Side-chain swaps in a nanobody against a fission yeast protein

The target was the mitochondrial NADH-ubiquinone oxidoreductase 24 kDa subunit homolog C11E3.12 from Schizosaccharomyces pombe, modelled with this sequence: MKPIRFFKPENLQLAKAILARYPLRFQSAALVPLLDLAQRQHGTWIPPTAMYEIASLAGVSIDYVHSLILAYPNDFFWRPKKPRVRICNSWMCQQAAEEQGNSNWDSQCRSVATKYGFDVENTGCLGNCFQGPAMWINDKIYGVNTKEKLVDIMEALTQKKN

The starting binder was a nanobody of 122 residues: EVQLVESGGGLVQPGGSLRLSCAASGFTFSDYAMGWFRQAPGQEREFVALITWSGGSTSYEDSAKGRFTISRDNAKNTVYLQMNSLKPEDTGVYFCAASFGLWRDSRGYNYWGQGTQVTVSS

Predicted structure:
Amino acid sequence: MKPIRFFKPENLQLAKAILARYPLRFQSAALVPLLDLAQRQHGTWIPPTAMYEIASLAGVSIDYVHSLILAYPNDFFWRPKKPRVRICNSWMCQQAAEEQGNSNWDSQCRSVATKYGFDVENTGCLGNCFQGPAMWINDKIYGVNTKEKLVDIMEALTQKKN
Amino acid sequence: EVQLVESGGGLVQPGGSLRLSCAASGFTFSDYAMGWFRQAPGQEREFVALITWSGGSTSYEDSAKGRFTISRDNAKNTVYLQMNSLKPEDTGVYFCAASFGLWRDSRGYNYWGQGTQVTVSS
Repeated sequence: MKPIRFFKPENLQLAKAILARYPLRFQSAALVPLLDLAQRQHGTWIPPTAMYEIASLAGVSIDYVHSLILAYPNDFFWRPKKPRVRICNSWMCQQAAEEQGNSNWDSQCRSVATKYGFDVENTGCLGNCFQGPAMWINDKIYGVNTKEKLVDIMEALTQKKN
Repeated sequence: EVQLVESGGGLVQPGGSLRLSCAASGFTFSDYAMGWFRQAPGQEREFVALITWSGGSTSYEDSAKGRFTISRDNAKNTVYLQMNSLKPEDTGVYFCAASFGLWRDSRGYNYWGQGTQVTVSS
């Protein structure tokens, strides 16, 4: 029976070296560096195969590894990070869009963002409603008042020209 | 075929010493951490000692500390357990085991030997 293998040979040696830095009774202290190594190898997130190999190498349960990932949600991701737009649907932003002639602004934004592969969510007030219609794109706040401006932002973020 | 073959067990008086050996074949020995477990009649296998892939670190159950020493020779594909100051409580079948990782729990071990009997009798 062969063990689950995620790490490339060079990274497996690094993983073993990381584990060697910690007392054998406290191998759980090595999990954060191991998760970081796994995420760097895979790109932007930690797949189940990496979680299983880390648990196996460190002698801990897979549930413990998973709970540690969830405890550091700003540092470790257990699925591909999907780009997203959060469109403010506050009363103030709706009024601002109507004053600019964009009574269906939410629908227009959804159409554009979806075309560029973004997840679209509605949100309440973002604290920026006085600068016109507001939205978060990948956790950065934008004041966006035209479809053209939104397209420009989306193309810059995706390096894609429509 | 993976094989782990223990030897060196036997009958010894309290306070005596034994050296167990475990010869490994059928896998890349240096890729595996090695452990020793013991089983008394009517009981589950209990962790005794663990040694890392290179032999750089070891871990022992509490009653074995200071009395037992695990070691390995990766050139000879062999792991050893030196048992000193033996007590009647150490009586049991001793198993050599191999794991990809650093497990104190028997469920983390992939390969097992057949065991060698150690009897400590006054």

Residues are numbered sequentially along each chain, without an antibody numbering scheme. All structures and binding effects were computed with a model of the interface, and none was measured.

The site combined helical target residues, including L12, K16, E53, S56 and L57, with loops carrying P3, R5, L24, R25, G59 and V60. From the nanobody's second binding loop, CDR2, residues T52, S57 and S59 gathered around target L24, while W53 lay against target K16. CDR3 made contact through F100, L102 and W103. Target R25 formed a salt bridge with D62 of the binder's framework and also sat near binder K65 and R104. Each candidate carried one swap and was compared with the incumbent, the best design up to that point.

The first candidate, S59F in CDR2, was predicted to leave binding about unchanged. Serine had touched target L24, and the larger phenylalanine reached P23 as well. Around it, binder F47 and L50 took over from T52 and S57 against L24, and S57 hydrogen bonded to the backbone of target A20. These gains and losses may have cancelled out. The starting design remained the incumbent.

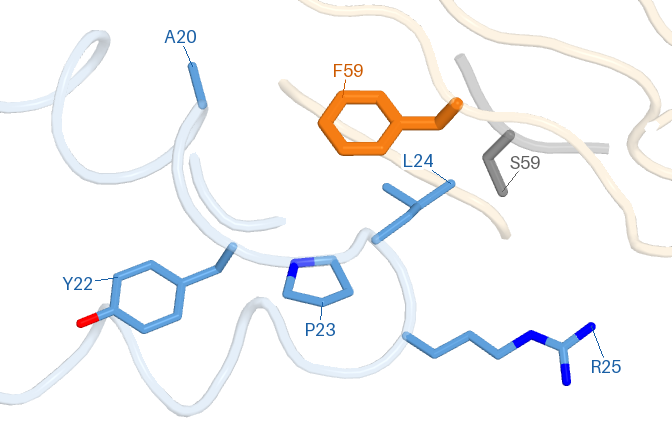
S59F near target P23, L24 and R25, with the old side chain in gray, the new one in orange and target residues in blue. Each close-up shows one of several predicted models, with close polar atoms joined by dashes; only those that persist from model to model count as bonds in the text.

L102N, in CDR3, was computed to be unfavorable. The leucine had rested against target Q27 while its backbone hydrogen bonded to that of target L57. With asparagine, the nanobody could not be placed reliably, so the new contacts were unknown. Either residue can offer the same backbone bond, which suggests that the nonpolar side chain mattered.

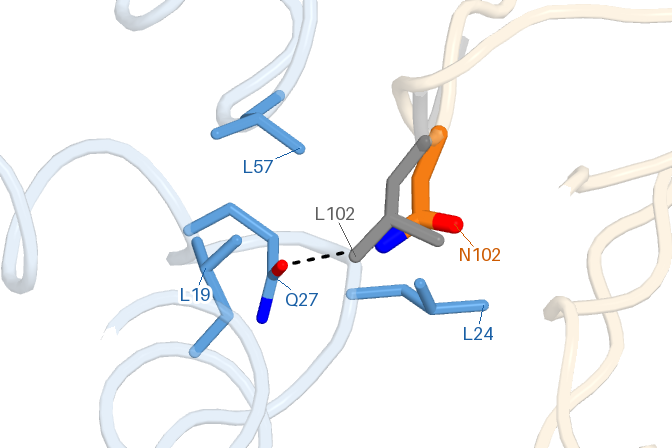
L102N among target L19, L24, Q27 and L57.

Back in CDR2, S59V was predicted to impair binding. Valine might seem a natural partner for target L24, which the serine had touched, but this candidate gave no dependable binding geometry. The cause stayed unclear, although neither hydrophobic swap here had helped.

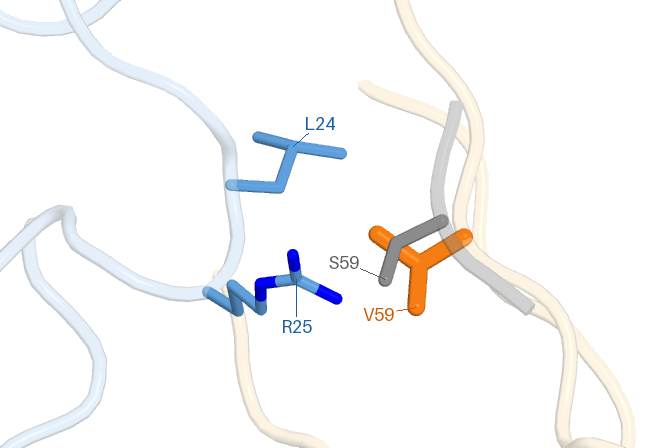
S59V beside target L24 and R25.

At the same position, S59D was predicted to improve binding, and this candidate became the incumbent. Aspartate kept the contact with target L24 and added a salt bridge to target R25. Its negative charge probably supplied what serine, valine and phenylalanine could not, a complement to the positive arginine.

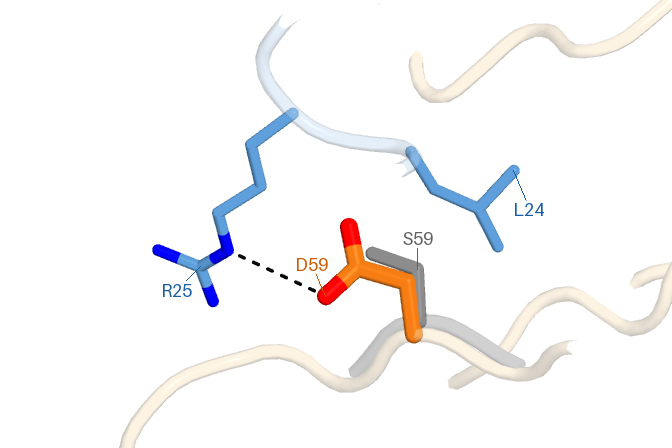
S59D with target L24 and R25.

The CDR1 swap Y32G was computed to be strongly unfavorable. The tyrosine had made no consistent contact with the target, and the glycine variant's placement was uncertain, so contacts did not explain the result. One possibility is that the ring supported the nanobody's own loops, which a flexible residue with no side chain would do poorly.

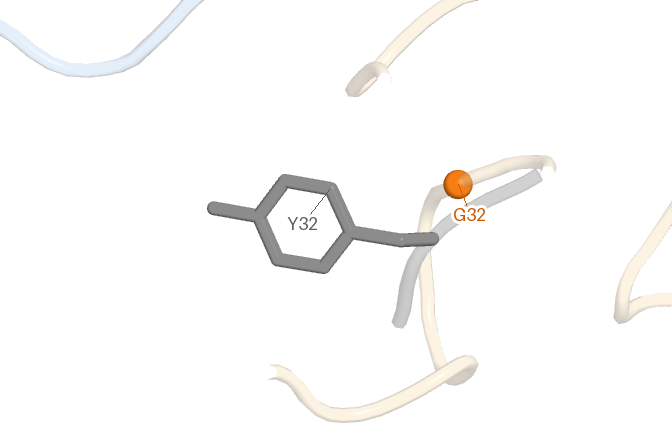
Y32G, with the old binder laid onto the new pose and no target residue near enough to draw.

D59R reversed the charge at position 59 and was predicted to impair binding severely. It removed the aspartate that had touched target L24 and paired with R25, and no trustworthy complex emerged. Repulsion between the two arginines was a likely cause, consistent with the earlier benefit of an acid. D59 stayed.

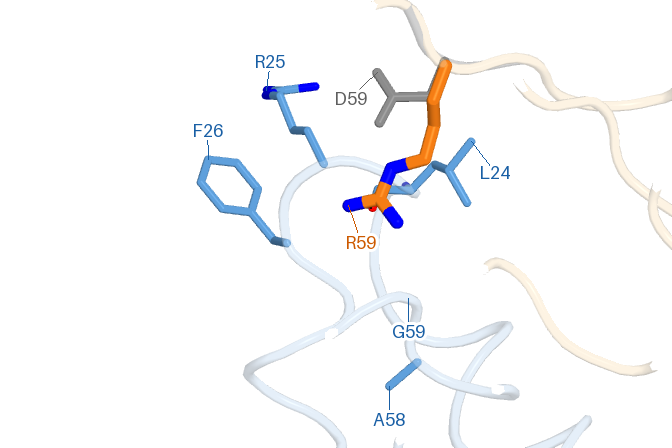
D59R near target L24, R25, F26, A58 and G59, with the old binder laid onto the new pose.

Next door, T58L was computed to be unfavorable. The threonine had only grazed target L24, and the leucine variant was too uncertainly positioned to show what changed. Threonine suits extended strands, so the cost may have arisen in the shape of CDR2 itself.

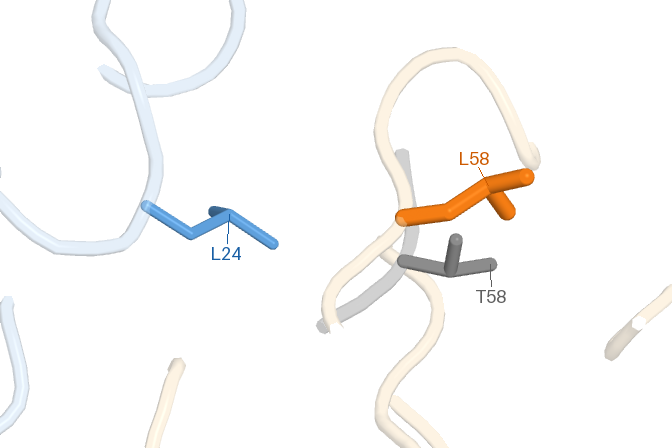
T58L next to target L24.

For W103M in CDR3, binding was predicted to be greatly impaired. The tryptophan had lain across target S56, G59 and V60, where a helix gives way to a loop, and had hydrogen bonded to the S56 backbone. The methionine variant had no reliable bound arrangement. Its side chain lacks both the broad face and the NH donor of the indole ring, and either loss could have contributed.

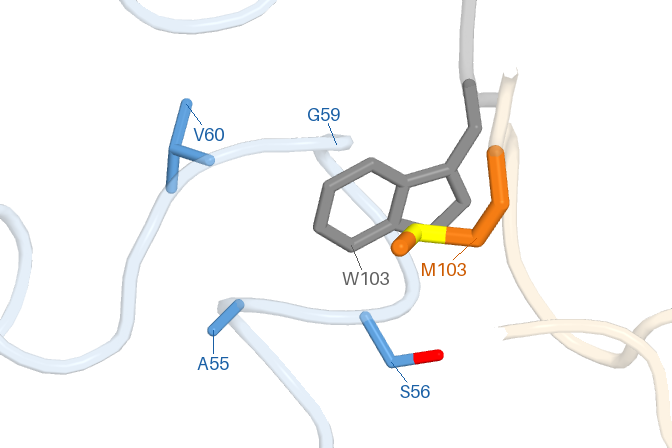
W103M by target A55, S56, G59 and V60.

One residue along, R104F was computed to be strongly favorable. The arginine had held a positive charge close to target R25, whereas phenylalanine settled against both L24 and R25. The swap plausibly relieved repulsion while adding a ring that could lie against a leucine and the long arginine side chain. The new incumbent carried S59D and R104F.

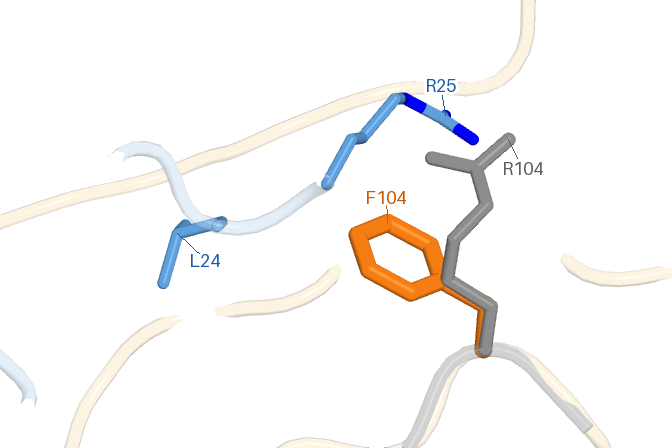
R104F alongside target L24 and R25.

F100L, also in CDR3, was predicted to impair binding. In the incumbent, the phenylalanine touched target L12, E53 and L57, but leucine met only P3. Elsewhere, binder D31 gained a salt bridge to target K16, and binder D59 lost touch with target L24. The smaller side chain apparently filled this part of the site less well, and the added salt bridge did not make up for it.

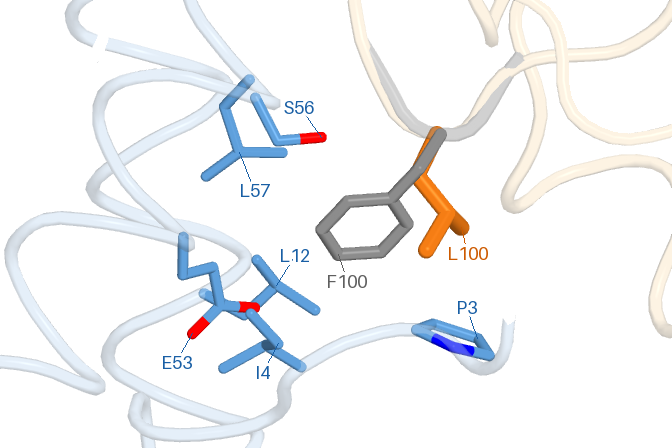
F100L amid target P3, L12, E53 and L57.

The CDR3 swap N110I was computed to be roughly neutral and was not carried forward. Asparagine had made no lasting target contact, and isoleucine only brushed target M1. Binder W53 gained contact with target L57, while binder F100, L102 and W103 lost contact with target L12, L24 and S56, respectively. The contacts did not make clear why those shifts cost so little.

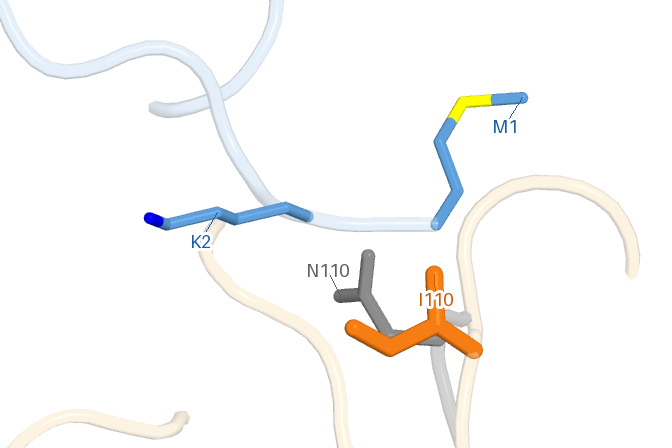
N110I near target M1 and K2.

With F100M, the computed effect was unfavorable. Like leucine, methionine touched target P3 in place of L12, E53 and L57, and the salt bridge from binder D31 to target K16 reappeared. Binder D59 also lost its packing against target L24 and R25, as did binder W103 against target V60. A flexible hydrophobic chain seemed to be no substitute for the ring.

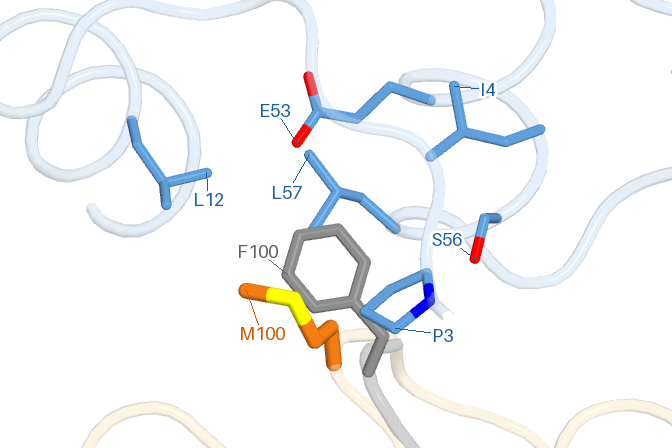
F100M with target P3, L12, E53 and L57.

F100W was predicted to improve binding by a large margin, and it joined the incumbent. Tryptophan kept the phenylalanine's contacts with target L12 and L57, extended to P3 and R5, and hydrogen bonded to E53. Binder N110 also gained a backbone hydrogen bond with target M1, though binder D59 lost its contact with target L24. Taken with the leucine and methionine results, this suggested a spot suited to a broad aromatic surface, with a glutamate placed to accept a bond from the indole NH.

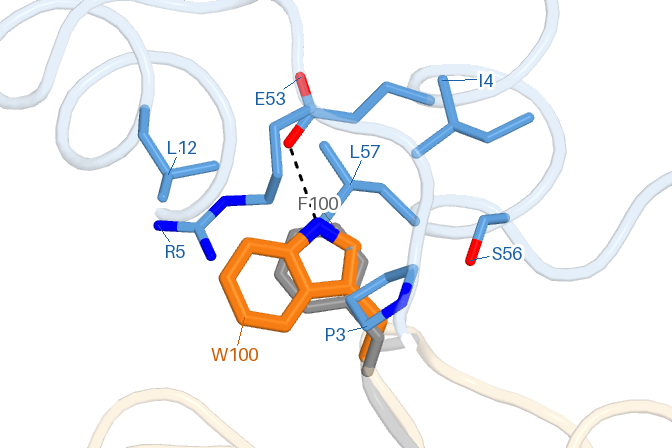
F100W among target P3, R5, L12, E53 and L57.

F104M was computed to be slightly unfavorable, so phenylalanine stayed. Methionine touched the same target residues, L24 and R25. Binder D59 regained contact with L24, while the positive binder K65 came close to R25. The small difference suggested that an uncharged side chain able to pack here provided much of the advantage over arginine, with the ring adding a little more.

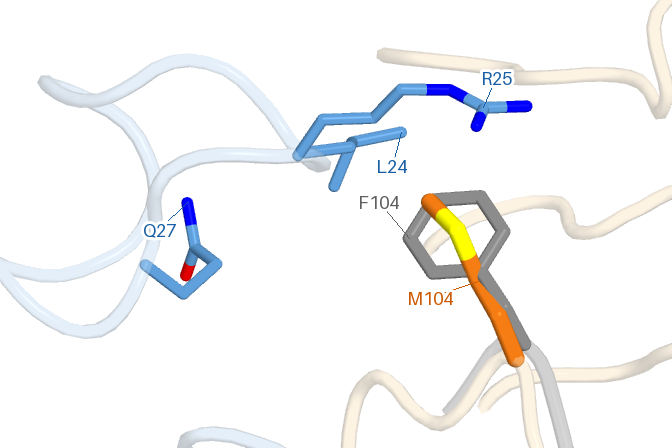
F104M beside target L24, R25 and Q27.

The best design overall combined S59D, F100W and R104F. Its interface was modelled with confidence, and its predicted binding was far better than that of the starting nanobody. Its sequence was: EVQLVESGGGLVQPGGSLRLSCAASGFTFSDYAMGWFRQAPGQEREFVALITWSGGSTDYEDSAKGRFTISRDNAKNTVYLQMNSLKPEDTGVYFCAASWGLWFDSRGYNYWGQGTQVTVSS

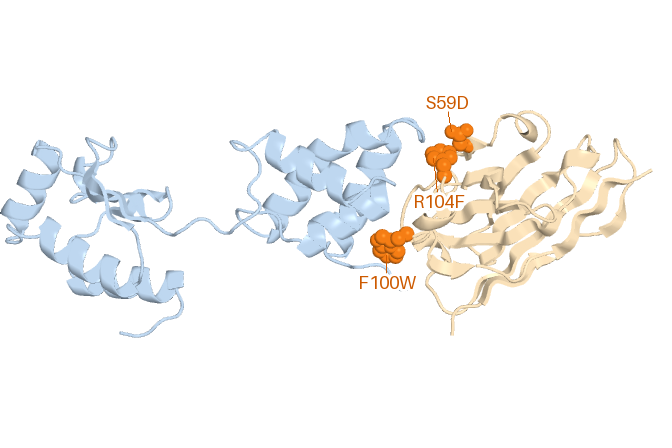
The final complex, with the target in pale blue, the binder in pale orange and the side chains changed by S59D, F100W and R104F as orange spheres.

Against this target, the predictions favored an interface carried by large, mostly aromatic CDR3 side chains. Binder position 100 did best with tryptophan, which spanned target P3, R5, L12 and L57 and bonded to E53. Position 103 preferred tryptophan over target S56, G59 and V60, and position 102 preferred leucine beside target L24 and Q27. Around target L24 and R25, the predictions rewarded an acid at binder position 59 for the salt bridge and a nonpolar side chain at 104, with phenylalanine slightly ahead of methionine.

They argued against placing arginine near target R25, giving up the rings at binder positions 100 and 103, or putting asparagine at 102 or valine at 59. They also favored keeping binder Y32 and T58, even though both made little or no contact with the target.